# Fitting a minibinder to a Kocuria LppP/LprE lipoprotein

This site on the LppP/LprE lipoprotein from Kocuria posed a problem of mixed chemistry. Hydrophobic side chains lay beside acidic residues and exposed backbone, so a binder had to cover greasy surface without stranding polar groups away from water. Every structure and binding effect described here was computed, and none was measured.

Target sequence, possibly one domain of the protein: MNRTQLRDSVIAGAAASALLLGTGTAAHAADVAPPQNQPSQSCSDLTGEEAVSVWGALVLSADDSTELLDHADTSGYDRCADLSWIVVPHGGTASSANSVMLFHHGIYKGTATAEPQAFVPQIERIDDGSISITYRYLEGDEPNAAPQGRAESTFTWNDASDSVDHEGEFPPTA

Starting minibinder, 69 residues: QQYLGPELGKLVKTYSKEEVRAIIEARAQKALKAFLERNPGDPEKARRIIELAKNQVIEMADEIFKRLQ

Folding the sequences together gives this model.
Amino acid sequence: MNRTQLRDSVIAGAAASALLLGTGTAAHAADVAPPQNQPSQSCSDLTGEEAVSVWGALVLSADDSTELLDHADTSGYDRCADLSWIVVPHGGTASSANSVMLFHHGIYKGTATAEPQAFVPQIERIDDGSISITYRYLEGDEPNAAPQGRAESTFTWNDASDSVDHEGEFPPTA
Amino acid sequence: QQYLGPELGKLVKTYSKEEVRAIIEARAQKALKAFLERNPGDPEKARRIIELAKNQVIEMADEIFKRLQ
């Protein structure tokens, strides 16, 4: 009941008020303005710092939740986007592993990889529901701080499956 | 395609559904304590946030256990 109530409260908290208006005078689909008396978006009320603090503590590591708050890069978080992200380092060096937490409307939906991956990945937003991630990895004799291997992945929010789809490559040691 | 996270994902492979739920609940208590230490002026917000996140993680774990059965 708490899960169902929570999801109803987060999504339906704002939307239930609009749904109770029973609405619907909305213009129909083509070239339509958003419905004026029903919000068209669902947004978590959590900041990125709160999101990493609470979900990171539950899914990444039980031992150092304070470290997750202090070192996470929340600049990719967007409580209203179909897909957004937070990068969480698992160490303090250039080659340390990182996890990428993925969010839909600010609610945690999993990590991009099963295990943390070495180096800070490059992440770029493609659109509201899609991002690209370029992972780096050591290929040969290059210095540890200057990896030359690259693996590119795309992650896309999929409403039909209520999950994130992946395309592309992970690093060879993933 | 969905990974819970590197630590909790391992636990789902090792422990029963009931054991994983107990682990998530214990972590939620620890996370609440840590959150209150950083934000002592708003304990009701802290409890609500942790309860919400706990329930989401339990749901994700339950979905994974359904696939394993």

## The N-terminal segment and the helical faces

Step 1. Engineered into the starting design, Q2M+A28R greatly loosened predicted binding. In the binder's N-terminal loop, M2 kept glutamine's contact with target S163 and added L102, K109 and V164. On helix 2, A28 had grazed target L58, whereas R28 hydrogen-bonded to the V54 backbone. The binder shifted and lost packing elsewhere, which may have outweighed these gains.

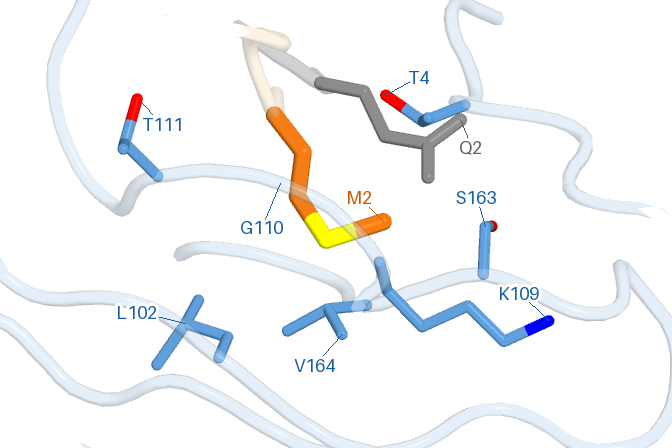
Q2M near target L102, K109, S163 and V164, with the old side chain gray, the new one orange and target residues blue. Throughout, dashed lines are the polar contacts of just the one model drawn; only those that persist from model to model count as bonds in the text.

Step 2. L8V+I50L was evaluated and predicted to bind far more weakly than the start, still the current lead. On helix 1, position 8 traded target V59 for L58, and on helix 3, L50 lost isoleucine's packing against target V54. Both substitutions preserved hydrophobicity, so side-chain shape probably mattered.

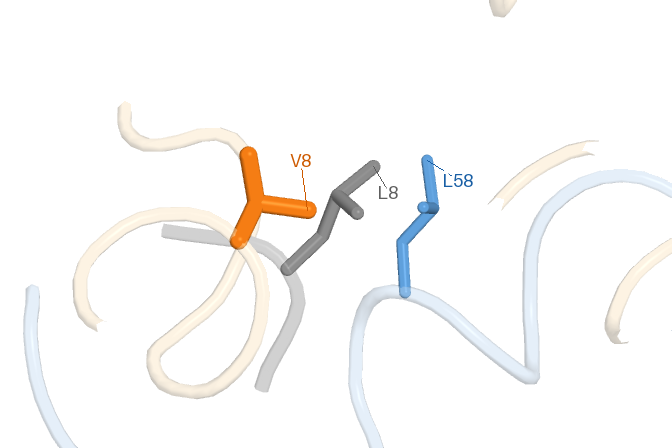
L8V beside target L58, with the old binder superimposed on the new pose.

Step 3. After K45N+Q56M, the binder was expected to bind much more loosely. On helix 3, N45 gave up lysine's salt bridge to target E50. Binder Q56 had rested against target W55 and I107 and hydrogen-bonded to the Y108 backbone; methionine offered only nonpolar contact, with target L46, V54 and W55. Either polar loss could have contributed.

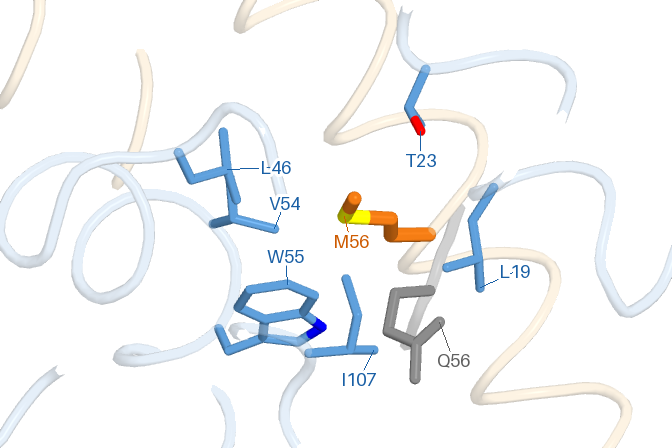
Q56M among target L46, V54, W55 and I107, with the old binder superimposed on the new pose.

## The surface around target W55

Step 4. N39H+L52F rendered the binder more potent in the predictions and became the current lead. Neither original residue had held a steady contact. H39, in the loop after helix 2, lay against target E49 and E50 and hydrogen-bonded to S53 and the E49 backbone. On helix 3, F52 covered target W55 and I107. Either new foothold could explain the gain. As the pose adjusted, binder Q56 gained a hydrogen bond to target W55, while binder K45 lost its salt bridge, suggesting that the bridge was dispensable.

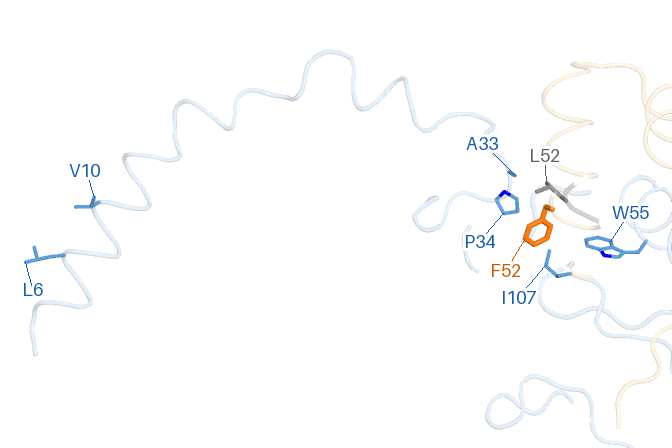
L52F beside target V10, W55 and I107.

Step 5. For the F52I+K54R variant, predicted binding strength shrank. Binder I52 left target W55 and I107 for V10, and binder Q56 lost its bond to W55. Position 54 on helix 3 only brushed target L58 with either side chain, making the missing ring the likelier cause.

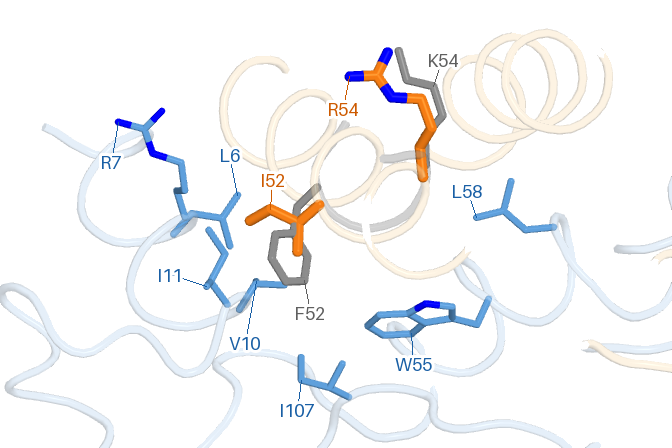
F52I+K54R with target V10, W55, L58 and I107.

Step 6. Built into the current lead, F52V+Q56M sharply loosened modelled binding. The small V52 met target L46 instead of W55 and I107. Binder M56 touched that pair but lacked glutamine's hydrogen bonds to target W55 and Y108. Nonpolar contact alone apparently could not replace the ring and the amide together.

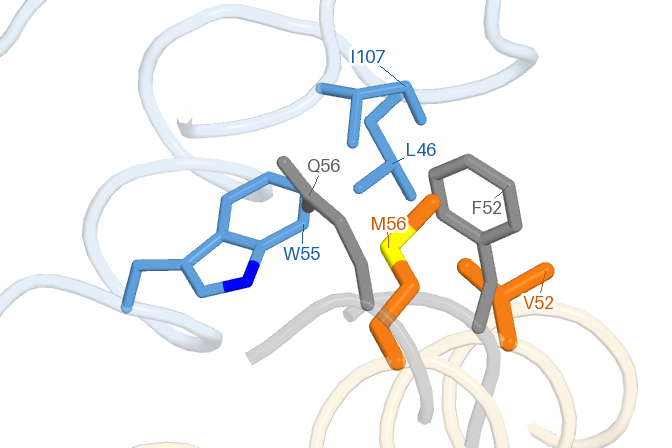
F52V+Q56M with target L46, W55 and I107, the old binder overlaid on the new pose.

Step 7. On evaluation, A53F+V57A was predicted to bind far more weakly than the current lead. On helix 3, F53 touched target W55 as alanine had, but A57 lost valine's hold on target L58 and V59, and the binder adopted a different pose. Adding bulk at one turn and removing it at the next probably spoiled the fit.

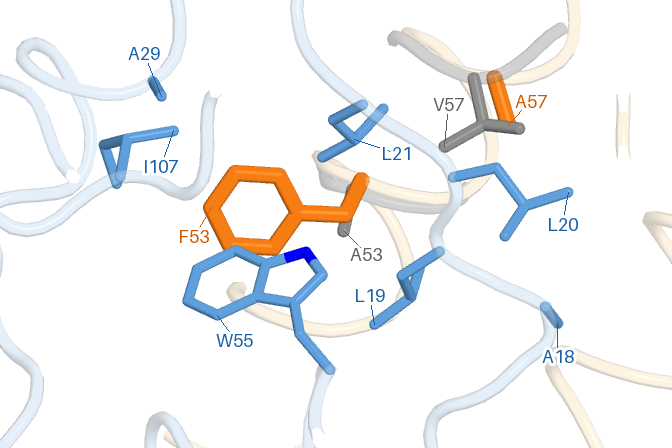
A53F+V57A near target L21, W55 and I107, the old binder overlaid on the new pose.

## The target's T111 strand and L58 helix

Step 8. After Y3I+R48E, the binder was expected to bind about as before, and the current lead stayed. Binder Y3 had made a backbone hydrogen bond with target T111 and lain along T111 to A114; I3 merely skimmed T111. On helix 3, position 48 went from no steady contact to grazing target S9 and V10. The contacts did not explain why the losses cost so little.

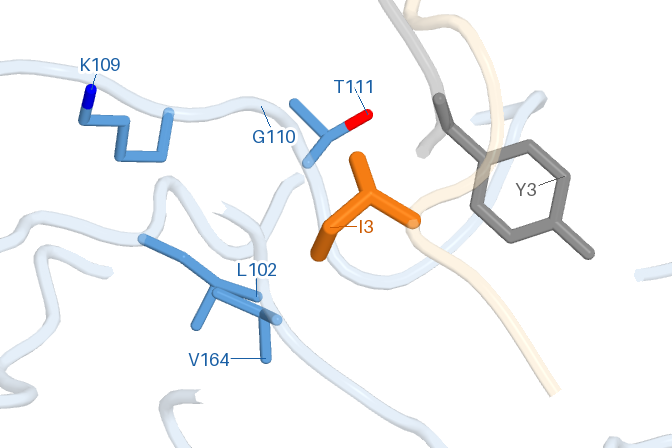
Y3I near target K109, G110 and T111, with the old binder superimposed on the new pose.

Step 9. R27I+K45I rendered the binder far less potent by prediction. No reliable pose emerged, so new contacts could not be read. On helix 2, R27 had leaned on target L58 and hydrogen-bonded to the L58 and S61 backbones, whereas binder K45 had no steady partner. Losing arginine's hydrogen-bond donors was the likelier problem.

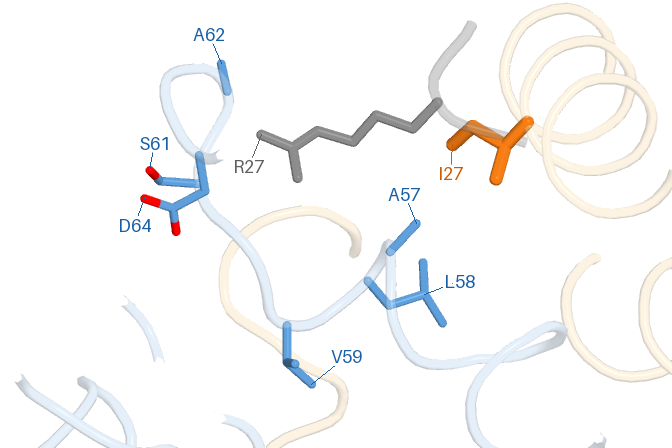
R27I near target L58, S61 and D64.

Step 10. For K30R+A53I, computed binding strength fell steeply, and again the binder could not be placed reliably. K30 on helix 2 had formed a salt bridge with target D64, and binder A53 had sat against target W55. Since arginine retained the charge, crowding by the branched isoleucine seemed plausible, though it was not tested alone.

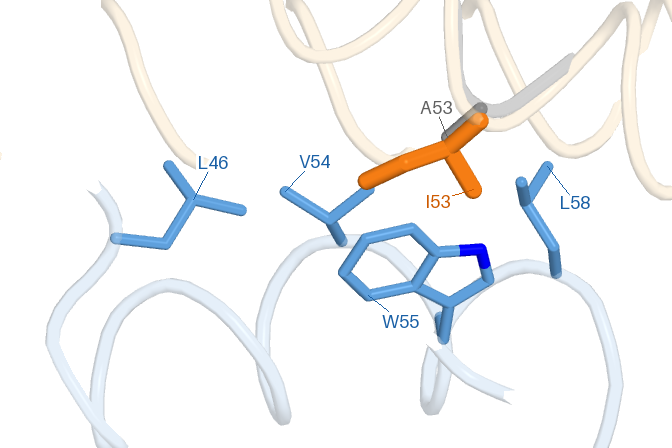
A53I among target V54, W55 and L58, with the variant placed on the earlier design's pose.

Step 11. Introduced into the current lead, F52H+M60H greatly loosened predicted binding. Neither histidine made a steady contact, so helix 3 lost both F52's packing on target W55 and I107 and M60's on target Y108 and K109. The polar imidazole was probably a poor match for surfaces that nonpolar side chains had covered.

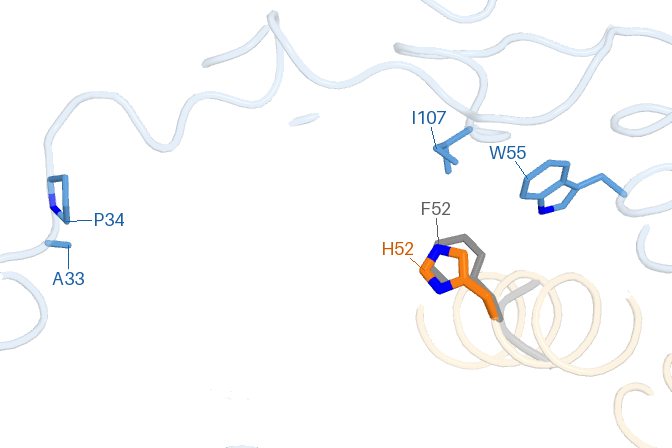
F52H beside target W55 and I107.

## The target loops and neighbouring backbone

Step 12. E7D+R27I was evaluated, and its computed binding was far weaker than the current lead's. On helix 1, E7 had reached target S61 and A62, while the shorter D7 only grazed L58. Binder I27 also just brushed target L58, without arginine's backbone bonds. This echoed step 9, although neither step isolated R27I.

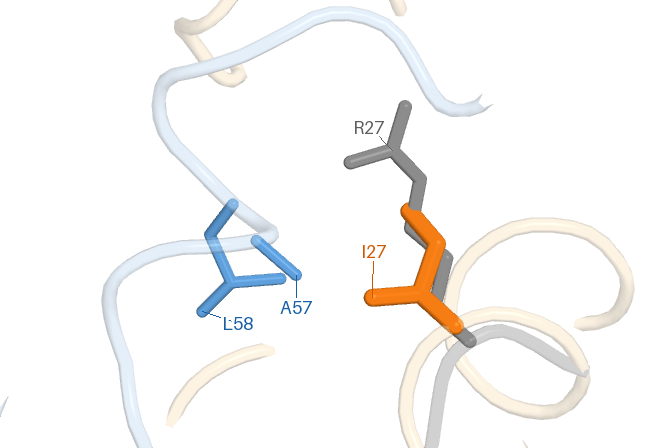
R27I beside target A57 and L58, with the old binder superimposed on the new pose.

Step 13. After Y3F+L4M, predicted binding was essentially unchanged, and the pair was not carried forward. Binder F3 kept the bond to target T111 and the packing along A112 to A114, adding F170. Binder M4 kept leucine's bond to target Y108. Both bonds used the binder's backbone, which may explain the tolerance.

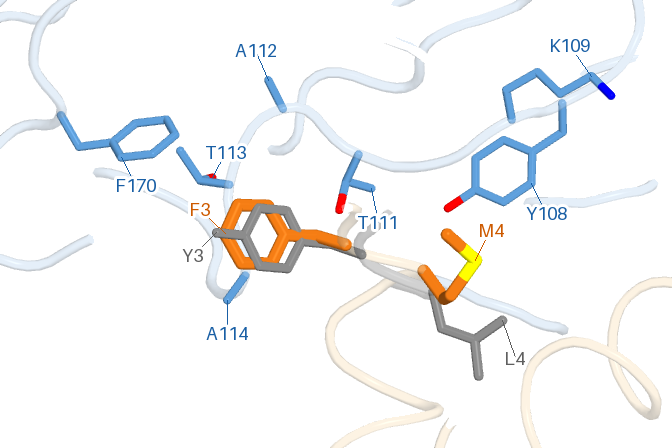
Y3F+L4M with target Y108, T111 to A114, and F170.

Step 14. E7L+R27Y left the binder much less potent in the model. In a different pose, Y27 lay on target V10, A14 and L19, away from L58, while binder L7 left target S61 and A62 and only skimmed V10 and A57. Replacing both charged side chains may have drawn the binder toward other hydrophobic surface.

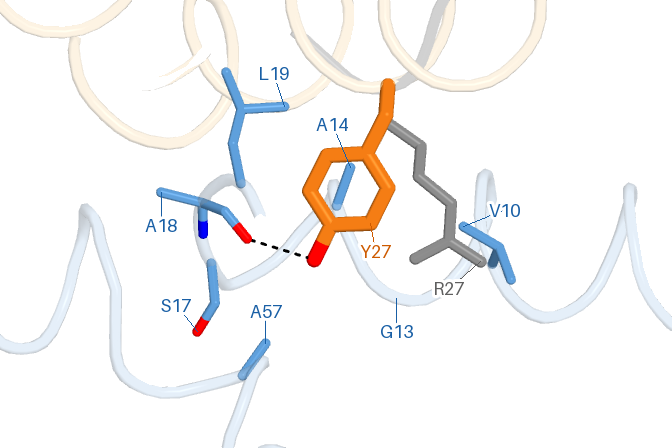
R27Y near target V10, A14 and L19, the old binder overlaid on the new pose.

Step 15. For the Y3R+P6G variant, predicted binding strength grew, and it became the current lead. Binder R3 left the target's T111 to A114 stretch for F155, H166 and F170, whose rings can suit arginine's flat, cationic end. Binder G6 surrendered proline's packing on target L60 and P116, while binder E7 gained hydrogen bonds to target S99 and T111. Glycine's flexibility may have permitted this rearrangement, but neither substitution was tested alone.

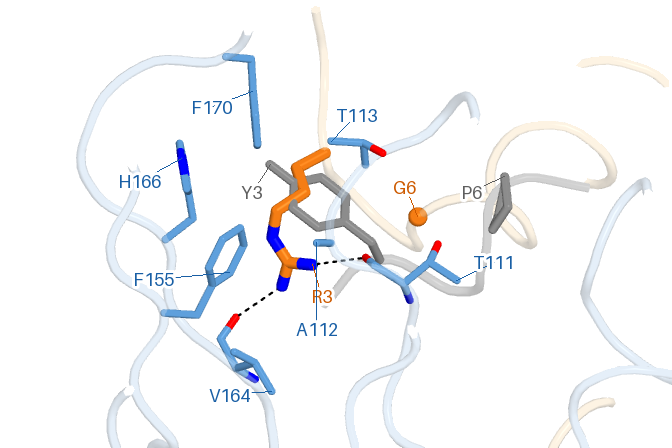
Y3R+P6G with target T111, F155, H166 and F170, the old binder overlaid on the new pose.

Step 16. Engineered into this current lead, R38A+Q56M loosened predicted binding and was dropped. On helix 2, A38 lost arginine's salt bridge to target D70 and its bond to the T66 backbone. Binder M56 still touched target W55 but lost the hydrogen bonds to W55 and Y108. Every variant containing Q56M fared worse, consistent with a role for the amide, though each carried a second substitution.

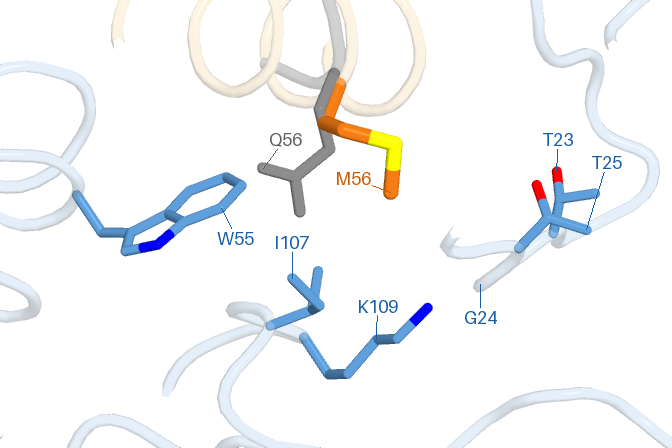
Q56M near target W55, I107 and K109, with the old binder superimposed on the new pose.

## The whole interface

The best design came from step 15. It carried Y3R+P6G+N39H+L52F and was predicted to bind far better than the start, with a confidently modelled interface.

Final sequence: QQRLGGELGKLVKTYSKEEVRAIIEARAQKALKAFLERHPGDPEKARRIIEFAKNQVIEMADEIFKRLQ

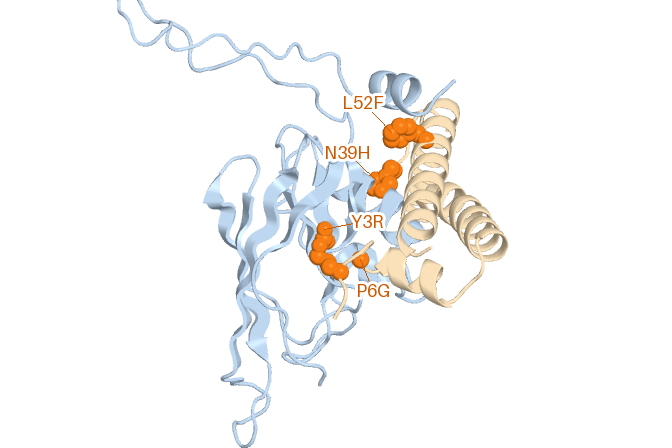
The final complex, with the target pale blue, the binder pale orange and side chains that differ from the start as orange spheres.

The predictions favored a hydrophobic face on binder helix 3: phenylalanine at 52 over target W55 and I107, a small alanine at 53 against W55, I49 and I50 on target V54, V57 on target L58 and V59, and M60 on target Y108 and K109.

They also favored polar side chains that reached the target's backbone: binder Q56 to target Y108, R27 to L58, H39 to E49 and R38 to T66. Binder R38 and K10 supplied positive charge for target D70 and E115. Near the N-terminus, binder R3 together with G6 was preferred, placing arginine against the target's aromatic rings and binder E7 beside target S99.

Because substitutions came in pairs, single-position lessons remained inferences. On that footing, the predictions argued against aliphatic or polar replacements for binder F52, bulk at 53, methionine at 56 and the loss of arginine at 27, and against added local contacts that came at the expense of the overall fit.